Client: The target is a DUF6888 domain-containing protein from Cyanophyceae.

Target sequence: MTNSEEQGANYSYEKYTAQLLTCFSLTYWATKMYLPVNVVRVDERTGQVFFLAGEETAILINRNGLWRLL

Starting nanobody: QLQLVESGGGLVQPGGSLRLSCEASGFTYSELNVAWYRQAPGKQRELVAFIDDDGFTLYADSVKGRFTISRDNAKNTVYLQMNSLRPEDTAIYYCAKPDYSSRGKRKTYWGKGTPVTVSS

Folding the sequences together gives this model.
Amino acid sequence: MTNSEEQGANYSYEKYTAQLLTCFSLTYWATKMYLPVNVVRVDERTGQVFFLAGEETAILINRNGLWRLL
Amino acid sequence: QLQLVESGGGLVQPGGSLRLSCEASGFTYSELNVAWYRQAPGKQRELVAFIDDDGFTLYADSVKGRFTISRDNAKNTVYLQMNSLRPEDTAIYYCAKPDYSSRGKRKTYWGKGTPVTVSS
């Protein structure tokens, strides 16, 4: 089943799981509200994700997956 | 002709509950893709909760576990059940729905809002 290399690969994705789930949920919301997803960008300094829906809905997604409007 | 009408707001003590309603009428598409937003004085309007026609829901972290969004398709109405209310939930609450305008362009329609005040 899982060996150390597969576990290592799975482990490398696990640190992003909360942000990935939030990013998908926000993308789904934006799509259903007829808002384009214009920007998704990782801030390399903080590891936070910047998410822009339409021209005005700017969101910051923390490493723990919690998000807030800017 | 296209209308979103919010109701159910009011004054409530901390720890109390309110149920907001958003009734949609006159829309071309019957799908109830509806978001609730709120805006407190001096703050930007923020997304609170969203529900789509398939039952997908999304909640702001500040309201998870306290607010529940639901819908009744027969009444063309989306509800926001707000429990364990706190003073920071004080805001005007708006519902919003996407649809096409009469000119065929994608547009977000907004209700006029229903005020909620949580204070002792």

Consultant: All structures and binding effects here are model predictions, so experiments might show something different.

Client: Numbering sequentially along each chain, what do F56E and D99S do together in the nanobody?

Consultant: They are predicted to weaken binding, so the start remains the working design. Phe56 in CDR2 rests against the target's helical Ser25 and Tyr28, while Asp99 in CDR3 grazes target Tyr34. The mutant has no reliable modelled pose, and neither replacement can be blamed separately.

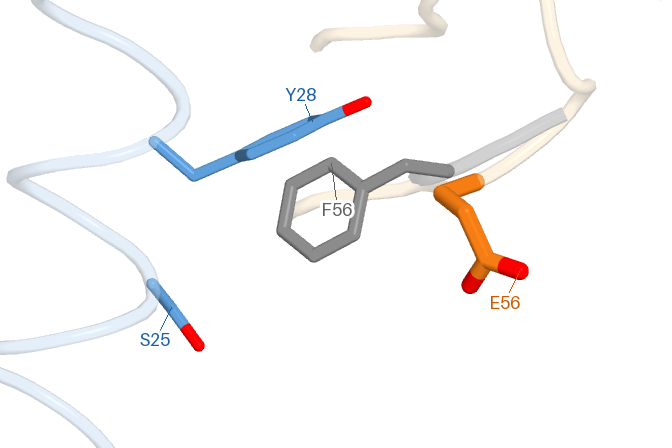
F56E beside target Ser25 and Tyr28, with the old side chain gray, the new one orange and target residues blue. These views use one predicted model apiece and draw its polar contacts as dashes; a bond that most other predictions lack is treated as absent in the text.

Client: What about T108V in CDR3?

Consultant: It is predicted to strengthen binding greatly and joins the working design. Threonine hardly reaches target Met33, whereas valine sits against both Met33 and Tyr34. Trading a hydroxyl for a methyl probably suits this hydrophobic patch. The binder's Asp99 backbone also gains a hydrogen bond to target Tyr34, and its Tyr100 now contacts target Lys32 and hydrogen-bonds to that residue's backbone.

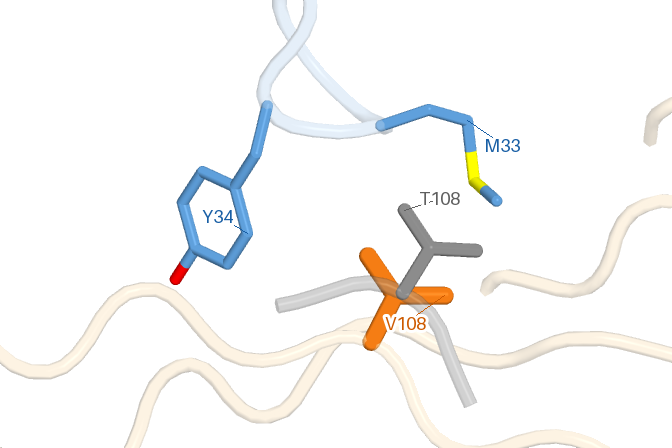
T108V with target Met33 and Tyr34.

Client: And F56E alone, on that background?

Consultant: Predicted binding weakens. Glutamate keeps none of the ring's contacts with target Ser25 and Tyr28, and binder Asp52 loses its hydrogen bond to target Tyr28 and salt bridge to Lys32. The ring may help seat the surrounding loop.

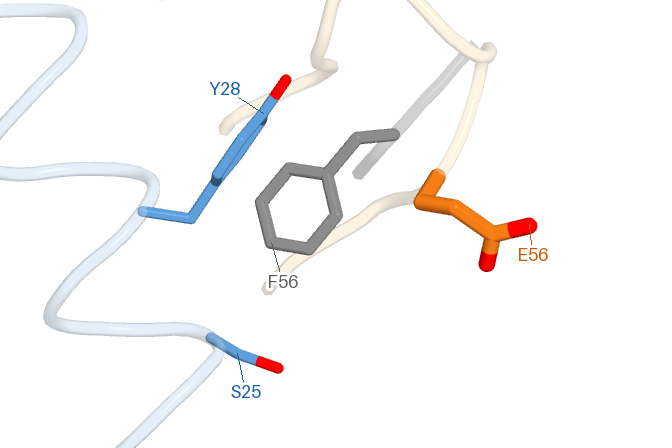
F56E with target Ser25 and Tyr28.

Client: How does F56S with D99Y fare?

Consultant: This mutant is predicted to weaken binding sharply and cannot be placed reliably on the target. Serine removes the ring lying against the target helix, while tyrosine adds bulk where the binder's backbone bonds to target Tyr34. Either could contribute.

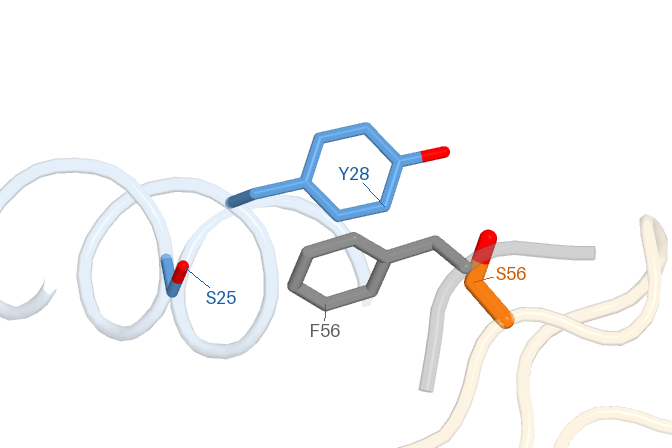
F56S with target Ser25 and Tyr28.

Client: What happens with E31D and S101D?

Consultant: Binding is expected to weaken greatly. Neither position, in CDR1 and CDR3 respectively, holds a steady target contact before or after. Yet binder Asp99 and Tyr100 lose their hydrogen bonds to target Tyr34 and Lys32, which suggests an indirect effect on CDR3's shape.

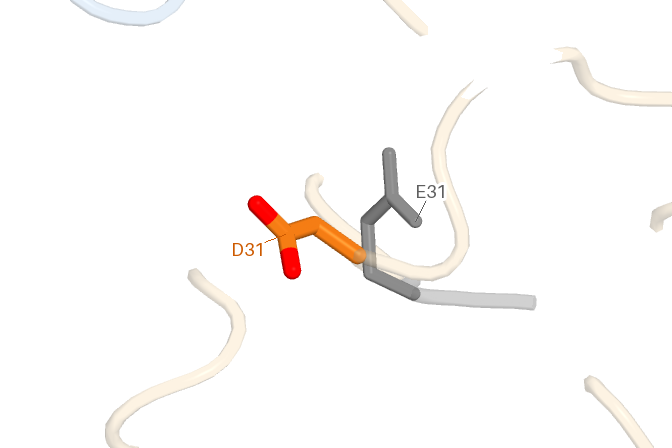
E31D, with no target residue close enough to draw.

Client: What does F56D do?

Consultant: It is predicted to weaken binding. Like glutamate, aspartate loses hold of target Ser25 and Tyr28, and binder Asp52 again gives up its hydrogen bond and salt bridge. A carboxylate seems a poor substitute for an aromatic face at either length.

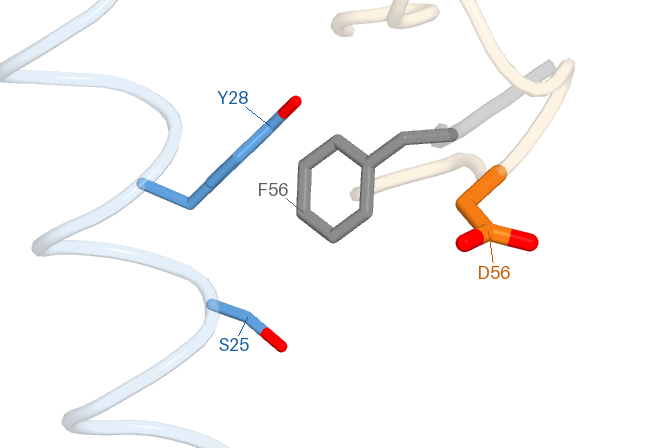
F56D with target Ser25 and Tyr28.

Client: And F50D, also in CDR2?

Consultant: The prediction is much weaker binding, with no dependable pose. Phe50 lies against target Tyr28, Trp29, Lys32 and Met33. Aspartate would probably leave that largely hydrophobic surface poorly covered, and burying its charge would be costly.

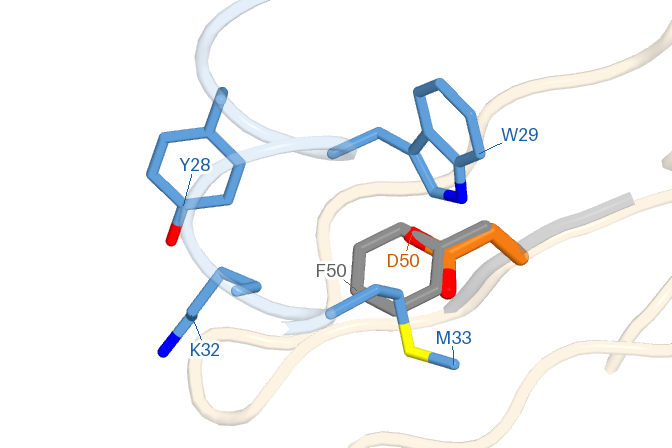
F50D laid onto the earlier design's pose, with target Tyr28, Trp29, Lys32 and Met33.

Client: How about P98W in CDR3?

Consultant: Modelled binding weakens severely. Proline fits against target Met33 and Tyr34 and restricts the loop's backbone. Tryptophan may crowd the site or change the loop's shape, but there is no trustworthy pose to show which.

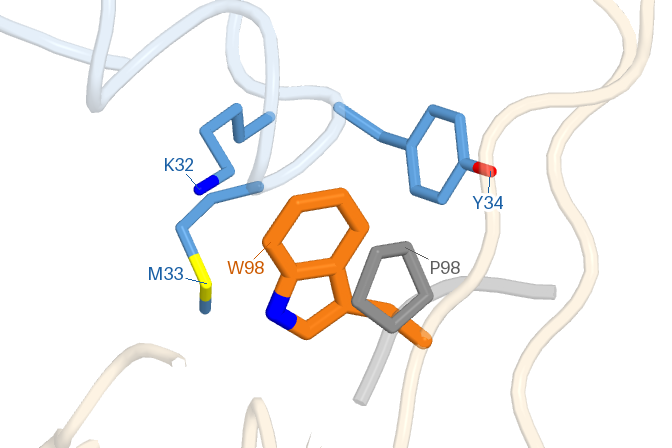
P98W with target Lys32, Met33 and Tyr34.

Client: What comes of pairing Y59F with V108M?

Consultant: Together they are predicted to weaken binding greatly. Phe59 in CDR2 gains a backbone hydrogen bond to target Trp67, which tyrosine only brushes. Met108 keeps target Met33 but trades Tyr34 for Leu35, and the hydrogen bonds from binder Asp99 and Tyr100 disappear. The longer methionine may displace CDR3, though its effect is not isolated.

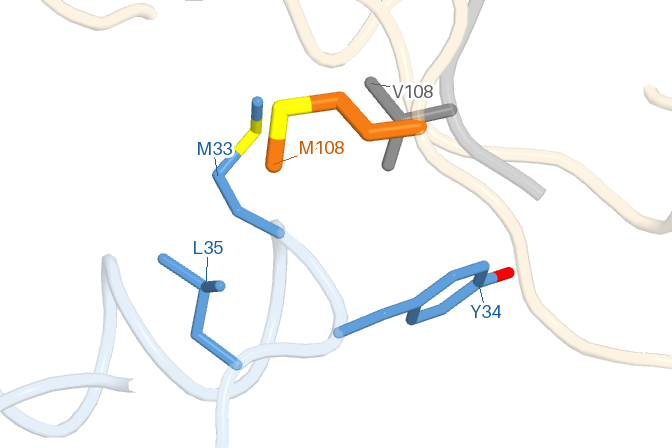
V108M with target Met33, Tyr34 and Leu35.

Client: And N33I in CDR1?

Consultant: This replacement is predicted to strengthen binding, so the working design now carries Ile33 and Val108. Both asparagine and isoleucine only skim target Lys32, and binder Asp52 loses some packing against that lysine. The contacts do not explain the gain.

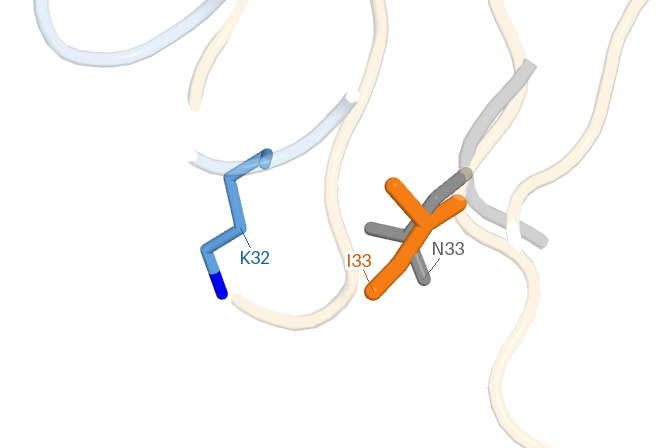
N33I with target Lys32.

Client: What about D52Q with Y100Q?

Consultant: A large weakening of binding is predicted. Gln52 still hydrogen-bonds to target Tyr28 but lacks aspartate's salt bridge to Lys32. Gln100 loses tyrosine's hold on the same lysine and scarcely reaches target Tyr34. Binder Phe50 also slips off target Tyr28, and new contacts from binder Ile33 and Pro98 to the lysine apparently do not compensate.

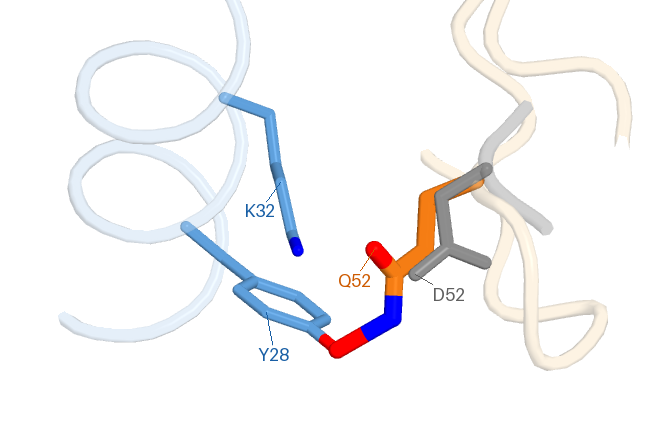
D52Q with target Tyr28 and Lys32.

Client: How does F56S behave by itself?

Consultant: It is expected to weaken binding. Serine leaves target Ser25 and Tyr28, and binder Phe50's contact and Asp52's hydrogen bond with that tyrosine go too, despite added packing around target Lys32. The drop is smaller than with D99Y included, hinting that Tyr99 does its own harm, although the backgrounds differ.

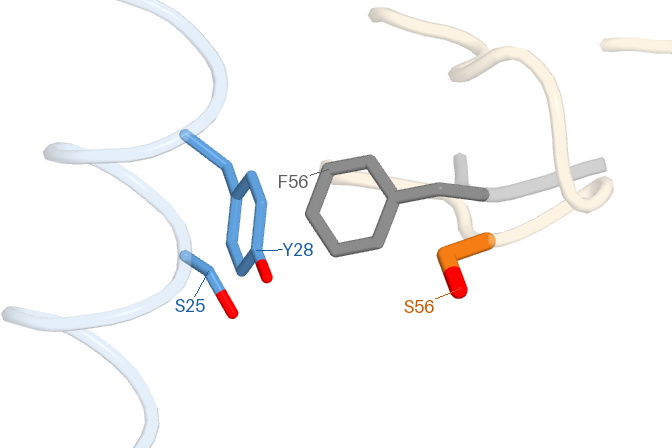
F56S with target Ser25 and Tyr28.

Client: What is the effect of I33D?

Consultant: Computed binding weakens. Aspartate forms a salt bridge with target Lys32, which isoleucine merely grazes, but in the binder's framework Tyr37 loses target Trp29 and Gln44 loses target Leu69. The new charge pair may shift the binder at the expense of distant contacts.

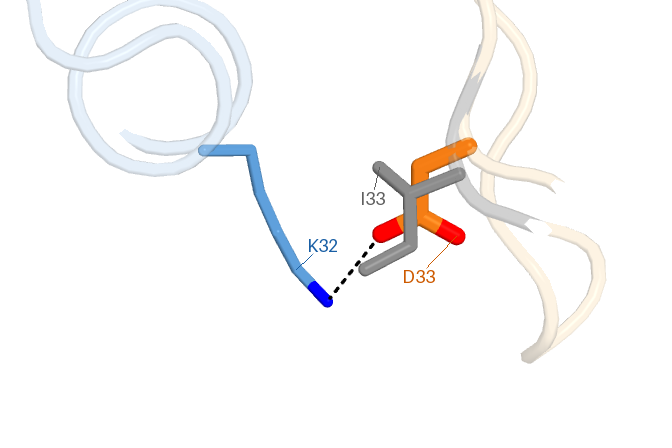
I33D with target Lys32.

Client: And F50Q?

Consultant: Binding is predicted to weaken drastically, and the pose is uncertain. Neutral glutamine fares poorly just as aspartate does, so charge is unlikely to be the whole problem. The surface from target Tyr28 to Met33 probably needs the broad nonpolar ring.

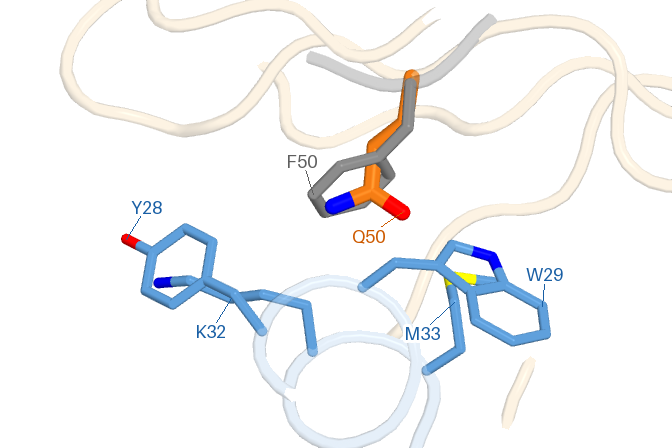
F50Q with target Tyr28, Trp29, Lys32 and Met33.

Client: What do F56W and K107F give?

Consultant: Predicted binding is essentially unchanged, and the working design stays as it is. Tryptophan covers target Ser25 and Tyr28 as phenylalanine does, while CDR3 position 107 only brushes target Tyr34 with either side chain. This fits an aromatic preference at binder position 56, though opposing effects could cancel.

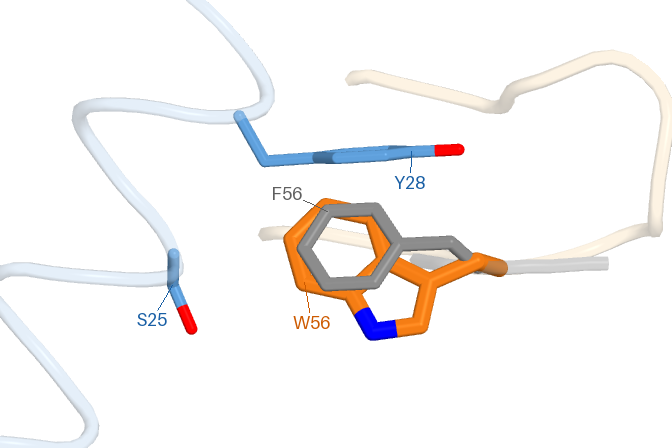
F56W with target Ser25 and Tyr28.

Client: What about D52S with Y100Q?

Consultant: The pair is predicted to strengthen binding, and both enter the working design. Ser52 gives up the salt bridge but keeps the hydrogen bond to target Tyr28, while Gln100 makes no lasting contact. Binder Phe50 leaves that tyrosine, but Asp54 now touches and hydrogen-bonds to it, and Ile33 settles against target Lys32. This differs from the D52Q, Y100Q mutant only at position 52, so serine outperforms glutamine, perhaps by leaving its neighbours room. Whether Y100Q itself helps is unresolved.

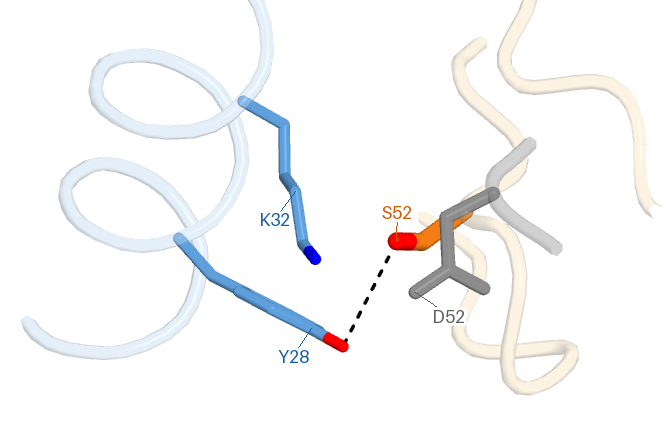
D52S with target Tyr28 and Lys32.

Client: How does S52M compare?

Consultant: It is predicted to weaken binding markedly. Methionine touches target Tyr28 and Lys32 but loses serine's hydrogen bond. Binder Ile33's contact and Asp53's salt bridge with the lysine vanish, as does Asp54's packing against the tyrosine. As with glutamine, a longer side chain may get in the way.

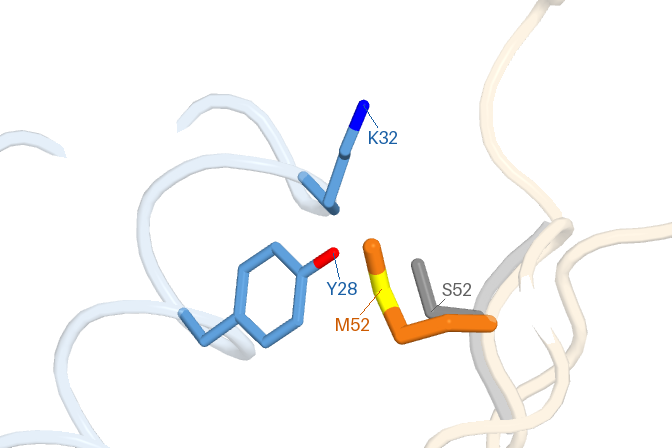
S52M with target Tyr28 and Lys32.

Client: And R106V in CDR3?

Consultant: Weaker binding is predicted, so Arg106 stays. Both side chains lie against target Tyr34, leaving the loss unexplained by contacts.

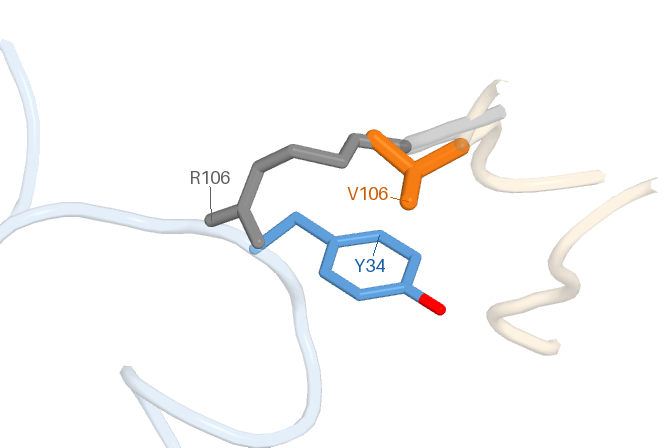
R106V with target Tyr34.

Client: Which design is best overall?

Consultant: The one carrying N33I, D52S, Y100Q and T108V. It is predicted to bind far more strongly than the start, with a confidently modelled interface.

Its sequence: QLQLVESGGGLVQPGGSLRLSCEASGFTYSELIVAWYRQAPGKQRELVAFISDDGFTLYADSVKGRFTISRDNAKNTVYLQMNSLRPEDTAIYYCAKPDQSSRGKRKVYWGKGTPVTVSS

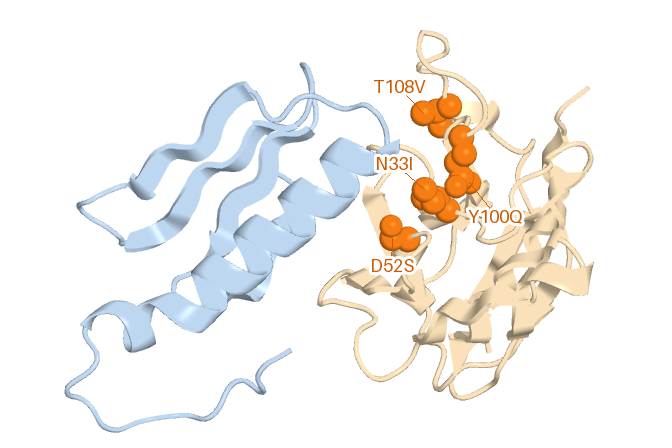
The whole final complex, with the target pale blue, the binder pale orange and side chains that differ from the start as orange spheres.

Client: What does this target want from a binder?

Consultant: The predictions favor aromatic cover for the target helix from Ser25 to Met33, with phenylalanine at binder position 50 and phenylalanine, or possibly tryptophan, at 56. They favor a short hydrogen-bonding residue at 52, beside Asp53 and Asp54, which engage target Lys32 and Tyr28. At binder position 33, isoleucine is preferred to asparagine or aspartate.

Around target Met33 and Tyr34, they favor the binder's compact Pro98 and Val108, along with Arg106 and the backbone hydrogen bond from Asp99. Binder Tyr37, Leu47 and Leu58 cover target Trp29, and Asp61 meets target Leu66 and Trp67, though no mutant probes those positions.

The predictions argue against acidic or other polar, non-aromatic residues at binder positions 50 and 56, long side chains at 52 and bulk at 98. They also call for caution with replacements that may reshape CDR3, even where the side chain has no steady contact with the target.